Designing a minibinder against a BFD-like [2Fe-2S]-binding protein

The target is a bacterial protein containing a BFD-like [2Fe-2S]-binding domain. Its site combines loops rich in glycine and cysteine, an exposed phenylalanine, and helices bearing charged side chains, mostly positive.

Target sequence: MSPDDELCLCFHVTMRKVQNFCRIEKPRRASQLSECGGAGTGCGWCRPFLQRIFENQQRSEAEELPSAEEYQASRTVYIRDKKSRKEGDS

Starting binder, 78 residues: SARAAAEMLDQALDTRDDMAEELKNARSEDEKLHPRDSIRLAKKYNLIRIREFEEQGIRGVDFDGYRRQINGFASLLQ

At the start, the binder's first helix meets the target's G42 to G44 backbone, R47, K82 and K86. Its second helix runs from target R29 and S31, past E35, to F11. All structures and binding effects here are modelled estimates that no experiment has tested.

Each step mutates the template, the best design so far. Mutations carry forward only when the step improves predicted binding. Mutated positions always belong to the binder.

1. Q: How is predicted binding affected by D to L at position 37 and R to V at position 49? A: Very negatively. Binder D37 forms a salt bridge with target R29 and a hydrogen bond with target S31, while binder R49 rests on target F11. Leucine can make neither polar bond, a plausible cost, but the variant has no reliable pose to confirm this.

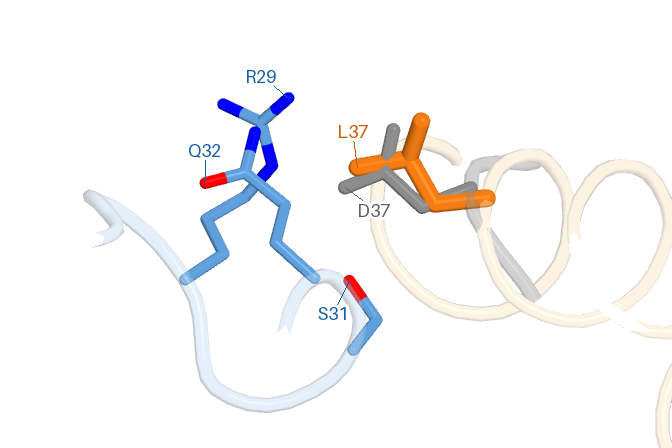
D to L at position 37, overlaid on the template's pose near target R29, S31 and Q32, with the old side chain gray, the new orange and target residues blue. The close-ups each come from a single predicted structure, whose polar contacts are dashed; some don't hold up in repeat predictions, and the text doesn't count them.

2. Q: Do H to D at position 34 and R to K at position 49 impair binding? A: No, predicted binding is left about intact. Binder H34 lies against target A30 and S31, whereas aspartate hydrogen-bonds to that serine through its own backbone. Lysine preserves the contact with target F11. The template stays.

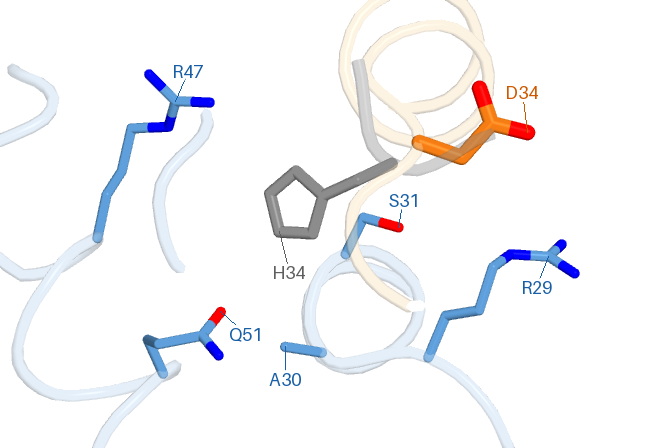
H to D at position 34, near target R29, A30 and S31.

3. Q: Do D to E at position 30, L to E at 33, H to N at 34 and R to M at 49 make a weaker binder? A: No, predicted binding is essentially unchanged. Binder E33 adds a salt bridge to target R29, binder N34 adds hydrogen bonds to target S31, and methionine still touches target F11. Position 30 has no steady contact either way. The extra polar bonds bring no net gain.

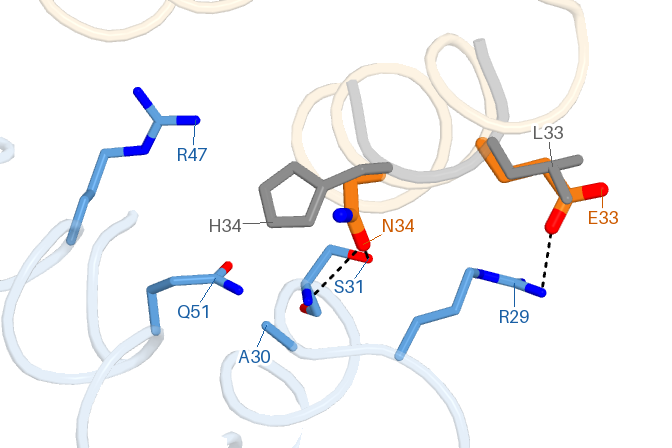
H to N at position 34 and L to E at 33, near target R29, A30 and S31.

4. Q: How do A to G at position 12 and T to K at position 15 affect binding? A: Very negatively, in the prediction. Binder T15 hydrogen-bonds to the backbone of target G42, C43 and G44, a loop that binder A12 just grazes. No dependable pose emerges. Lysine is probably too long to replace threonine here, and glycine may loosen the helix.

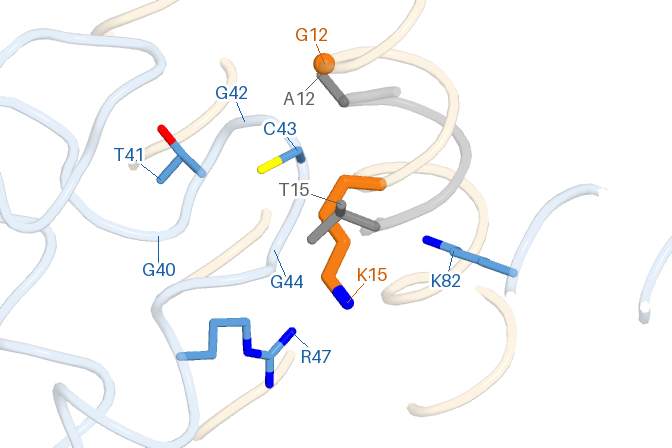
T to K at position 15 and A to G at 12, near target G40 to G44 and K82.

5. Q: Do A to M at position 12 and E to A at position 22 impair binding? A: No, computed binding holds roughly level. Methionine settles against target G42, which alanine only brushes, while position 22 loses its salt bridge to target R47. Gain and loss may cancel, and the template stays.

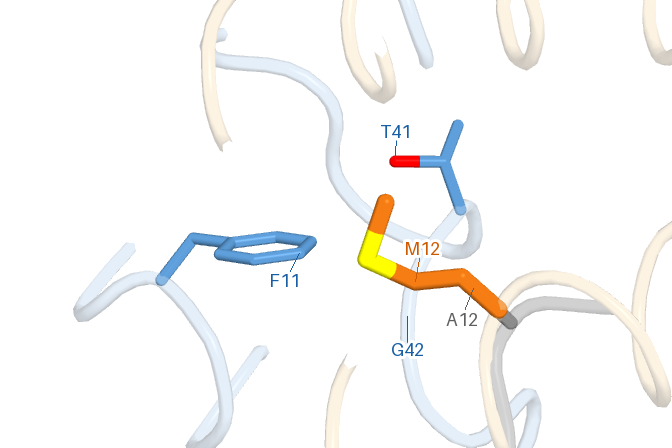
A to M at position 12, near target F11, T41 and G42.

6. Q: Do A to H at position 12 and H to N at position 34 make a weaker binder? A: No, a stronger one is predicted. Binder H12 reaches further than alanine and hydrogen-bonds to the backbone of target T41. Binder N34 adds hydrogen bonds to target S31, where histidine only makes packing contact. Asparagine also appears in the neutral step 3, so H12 may matter more, though neither is isolated. Both enter the template.

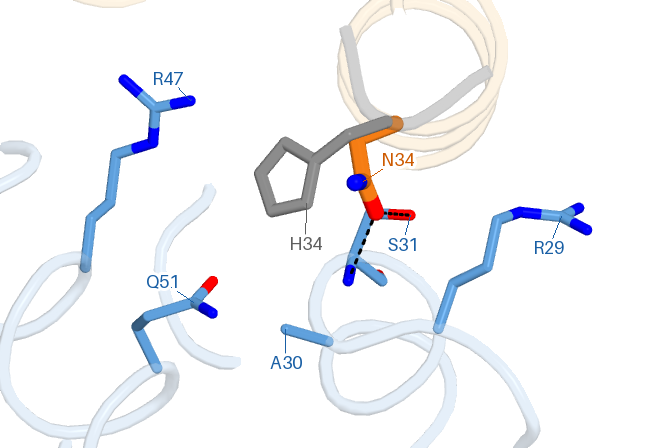
H to N at position 34, near target R29, A30 and S31.

7. Q: How is predicted binding affected by A to V at position 5 and G to S at position 65? A: Very negatively. Neither position steadily contacts the target, before or after. Elsewhere, binder Q11 leaves target C43 and binder H12 loses its hydrogen bond, but the contacts do not explain so large a drop.

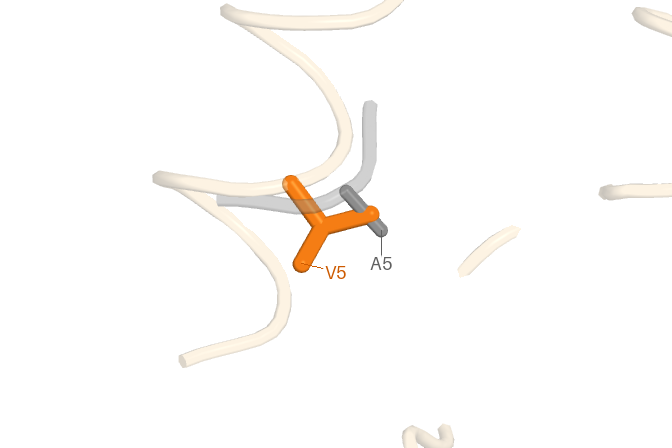
A to V at position 5, with no target residue close enough to draw.

8. Q: Do Q to L at position 11, M to Y at 19, R to H at 40 and L to N at 41 impair binding? A: Yes, predicted binding is severely impaired. Binder L11 keeps glutamine's contacts, and binder Y19 and N41 add hydrogen bonds. However, position 40 loses its salt bridge to target E35, and position 41 turns polar where it lies against target S34 and E35. Those changes may outweigh the new bonds.

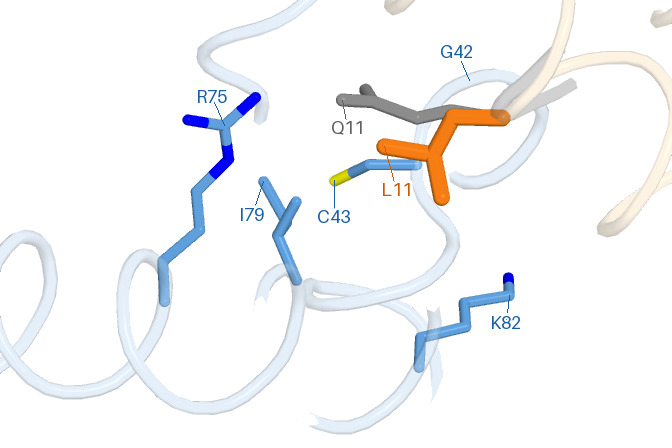
Q to L at position 11, near target C43, I79 and K82.

9. Q: Do H to N at position 12, D to E at both 14 and 18, and R to W at 49 make a weaker binder? A: Yes, far weaker by prediction. In the template, binder D14 and D18 pair with target K86 and K82, and binder R49 meets target C10 and F11. The variant cannot be placed with confidence, so misplaced charges or a crowding tryptophan are only guesses.

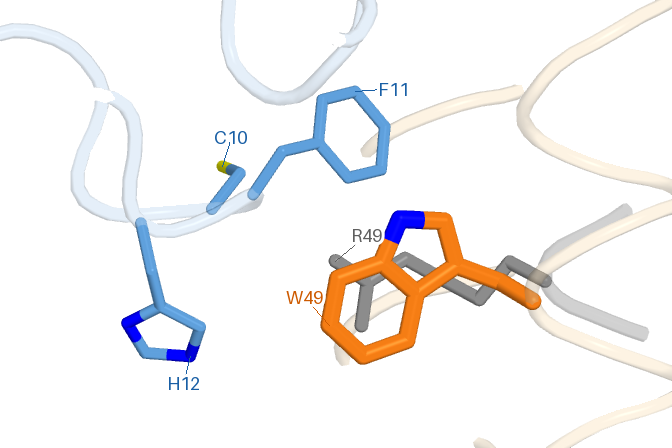
R to W at position 49, near the target's C10, F11 and H12.

10. Q: How do E to K at position 29 and S to A at position 38 affect binding? A: The predicted effect is strongly negative. Binder E29 has no lasting contact, and binder S38 only skims target S31 and R47. No trustworthy pose results. Added positive charge may suit this basic site poorly, but the contacts offer no explanation.

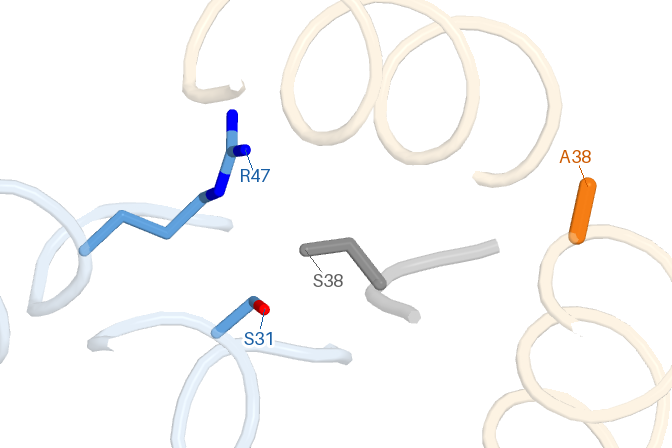
S to A at position 38, overlaid on the template's pose near target S31 and R47.

11. Q: Do D to E at position 18, E to G at 22, L to V at 33 and N to D at 46 impair binding? A: Yes, modelled binding falls sharply. The original residues contact target K82, R47, R29 and T41, respectively, and the variant finds no convincing pose. Glycine cannot form a salt bridge and aspartate lacks asparagine's hydrogen-bond donor, so several losses may combine.

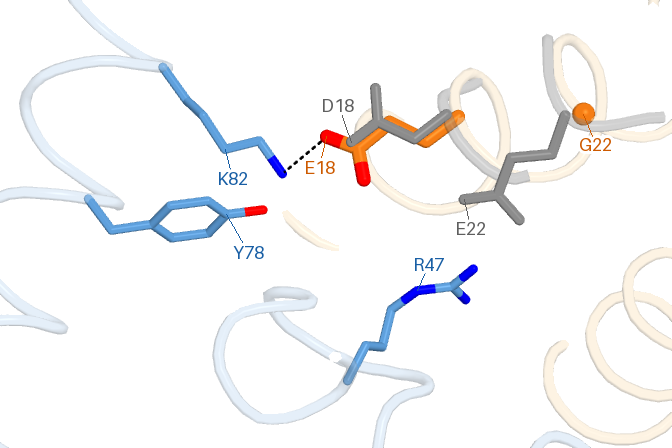
D to E at position 18 and E to G at 22, near target R47, Y78 and K82.

12. Q: Do M to L at position 8 and Y to L at position 45 make a weaker binder? A: Yes, a much weaker one is predicted. Binder M8 has no steady contact in this template, but binder Y45 covers target F11, G37 and G38 and hydrogen-bonds to the backbone of target E35. Losing that flat ring and its hydroxyl is the likelier cause, although the new pose is uncertain.

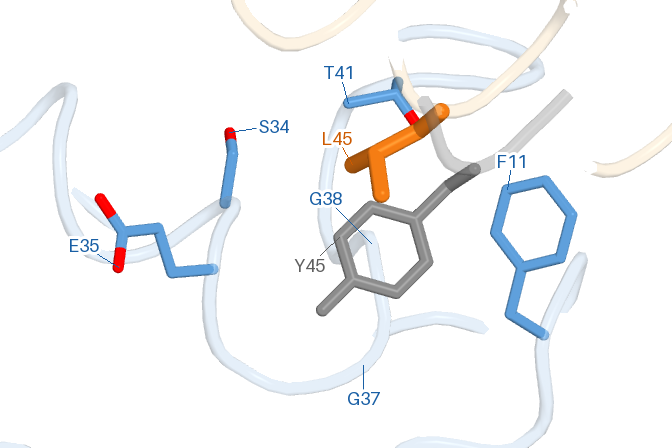
Y to L at position 45, near target F11, E35, G37 and G38.

13. Q: How is predicted binding affected by H to F at position 12 and R to K at position 49? A: Negatively. Phenylalanine cannot make histidine's hydrogen bond and hardly reaches target T41 and G42. Lysine stays on target F11 but lacks arginine's bond to the backbone of target C10. Since step 2 tolerates lysine, suspicion falls on phenylalanine.

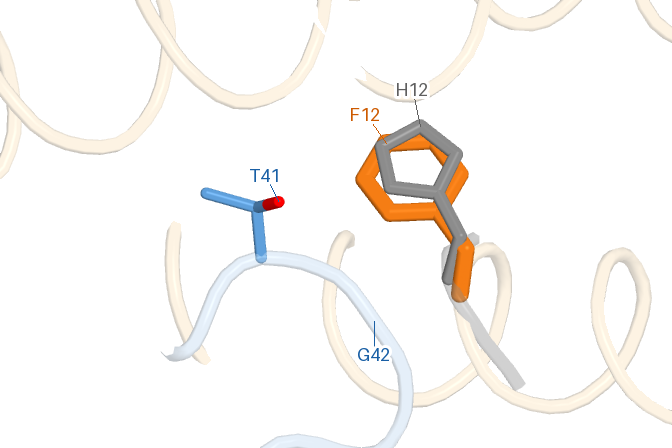
H to F at position 12, near target T41 and G42.

14. Q: Do D to E at position 14 and L to F at position 41 impair binding? A: Yes, computed binding is impaired. Position 14 loses its salt bridge to target K86. Phenylalanine sits on target S34 and E35 as leucine does, but neighbouring binder R40 loses its bridge to target E35, perhaps displaced by the bulkier ring.

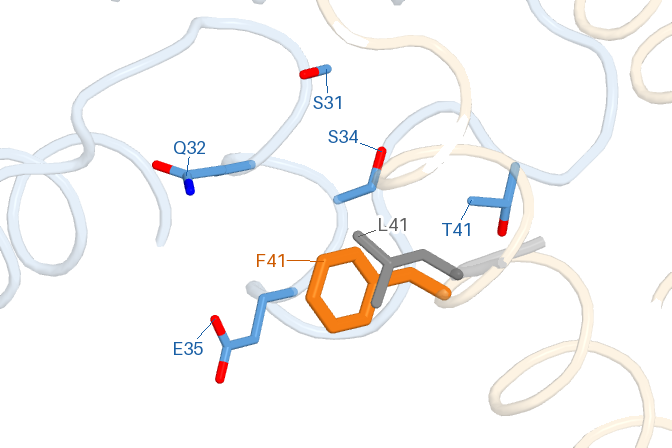
L to F at position 41, near target S34 and E35.

15. Q: Do Q to F at position 11 and M to W at position 19 make a weaker binder? A: Yes, it is expected to be far weaker. Binder Q11 fits against target C43 and I79, and binder M19 against target R47. Rigid aromatics may not fit where these flexible chains do, though there is no reliable pose to inspect.

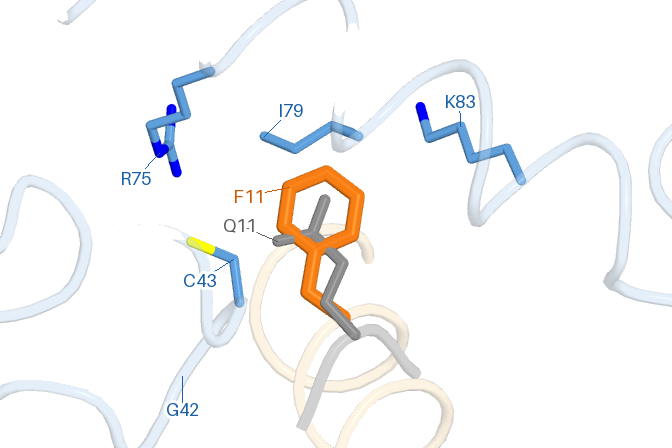
Q to F at position 11, near target C43 and I79.

16. Q: How is predicted binding affected by R to L at position 16 and R to K at position 49? A: Positively. Position 16 has no steady contact in either form. Lysine keeps target F11 but drops the bond to target C10, while binder H12 trades its hydrogen bond for packing against target F11 and G42. Lysine accompanies no gain in steps 2 and 13, so leucine may help indirectly, perhaps by removing positive charge. Both join the template.

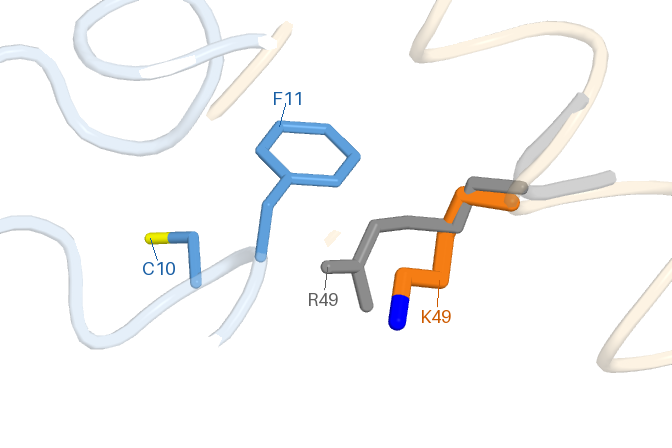
R to K at position 49, near target C10 and F11.

17. Q: Do S to D at position 38 and Y to T at position 45 impair binding? A: Yes, predicted binding suffers greatly. Aspartate gains a salt bridge to target R47. Threonine retains target F11 and hydrogen-bonds to target T41, but gives up tyrosine's contacts with target E35, G37 and G38. As in step 12, losing tyrosine is a likely cause.

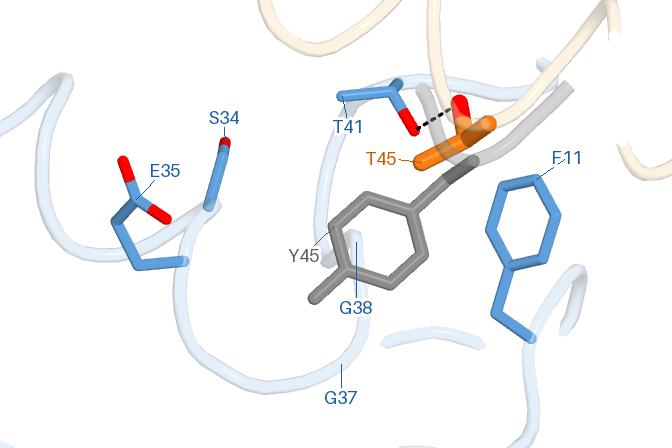
Y to T at position 45, near target F11, G37, G38 and T41.

18. Q: Do Q to I at position 11 and M to V at position 19 make a weaker binder? A: Yes, weaker as modelled. Isoleucine extends the contact with target I79 to C43, K82 and K83, but valine, shorter than methionine, scarcely reaches target R47. Binder T15 also loses its bonds to the backbone of target G42 and G44, which may outweigh the added packing.

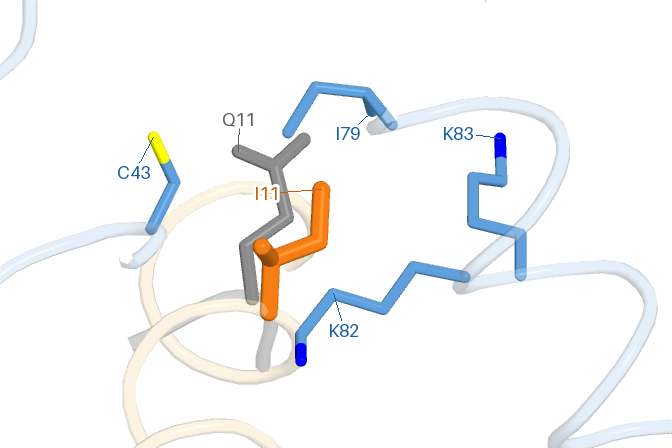
Q to I at position 11, near target C43, I79, K82 and K83.

19. Q: How is predicted binding affected by P to A at position 35, S to A at 38, N to E at 71 and G to R at 72? A: Positively. Position 38 still only grazes the target, and the others have no steady contact. Binder D18 gains a bridge to target K86, and binder D37 shifts its hydrogen bond from target S31 to Q32. Replacing proline may steady the second helix, but no mutation is isolated. All four carry forward.

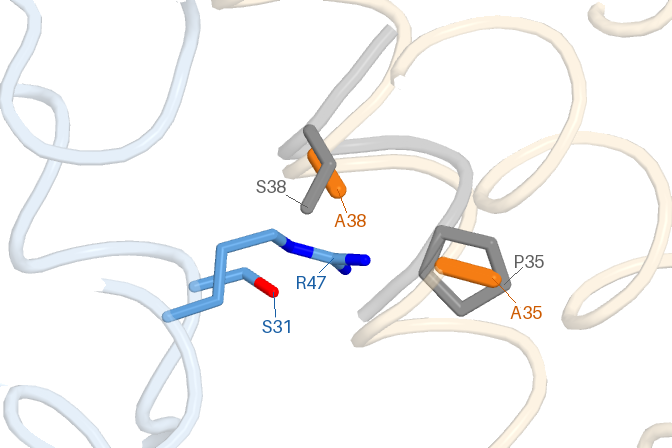
S to A at position 38 and P to A at 35, near target S31 and R47.

The best design combines steps 6, 16 and 19. Its interface is confidently modelled, and its predicted binding is far better than the starting design's.

Final sequence: SARAAAEMLDQHLDTLDDMAEELKNARSEDEKLNARDAIRLAKKYNLIKIREFEEQGIRGVDFDGYRRQIERFASLLQ

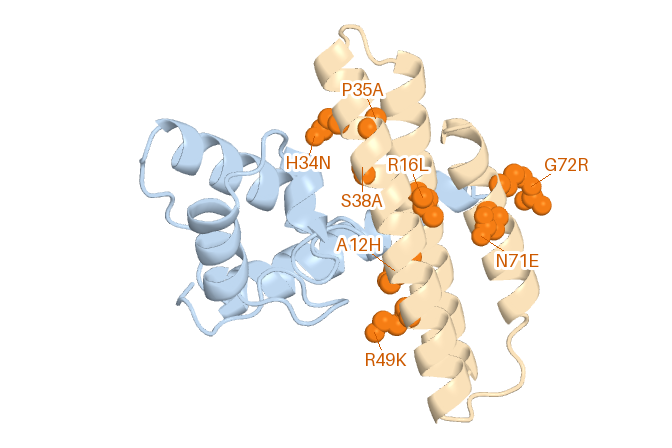
The final complex, with the target pale blue, the binder pale orange and side chains that differ from the start as orange spheres.

On the binder's first helix, the predictions favor a small hydroxyl side chain, T15, against the target's G42 to G44 backbone, and histidine at 12 beside target F11 and G42. Flexible binder Q11 and M19 rest on target I79 and R47. Acidic residues at 14, 17, 18 and 22 face the target's K82, K86 and R47.

On the second helix, they favor tyrosine at 45 across target F11, G37 and G38, asparagines at 34 and 46 bonding to target S31 and T41, and a long flexible chain at 49 on target F11. Binder D37 and R40 complement the charges of target R29 and E35, with binder L41 packing alongside.

The predictions disfavor designs that replace binder T15 or Y45, put large aromatics at 11, 12, 19, 41 or 49, or remove the charge at 37 or 40. Extra polar bonds guarantee nothing, and positions outside the interface deserve attention too. Because every step combines mutations, each single-residue preference remains an inference.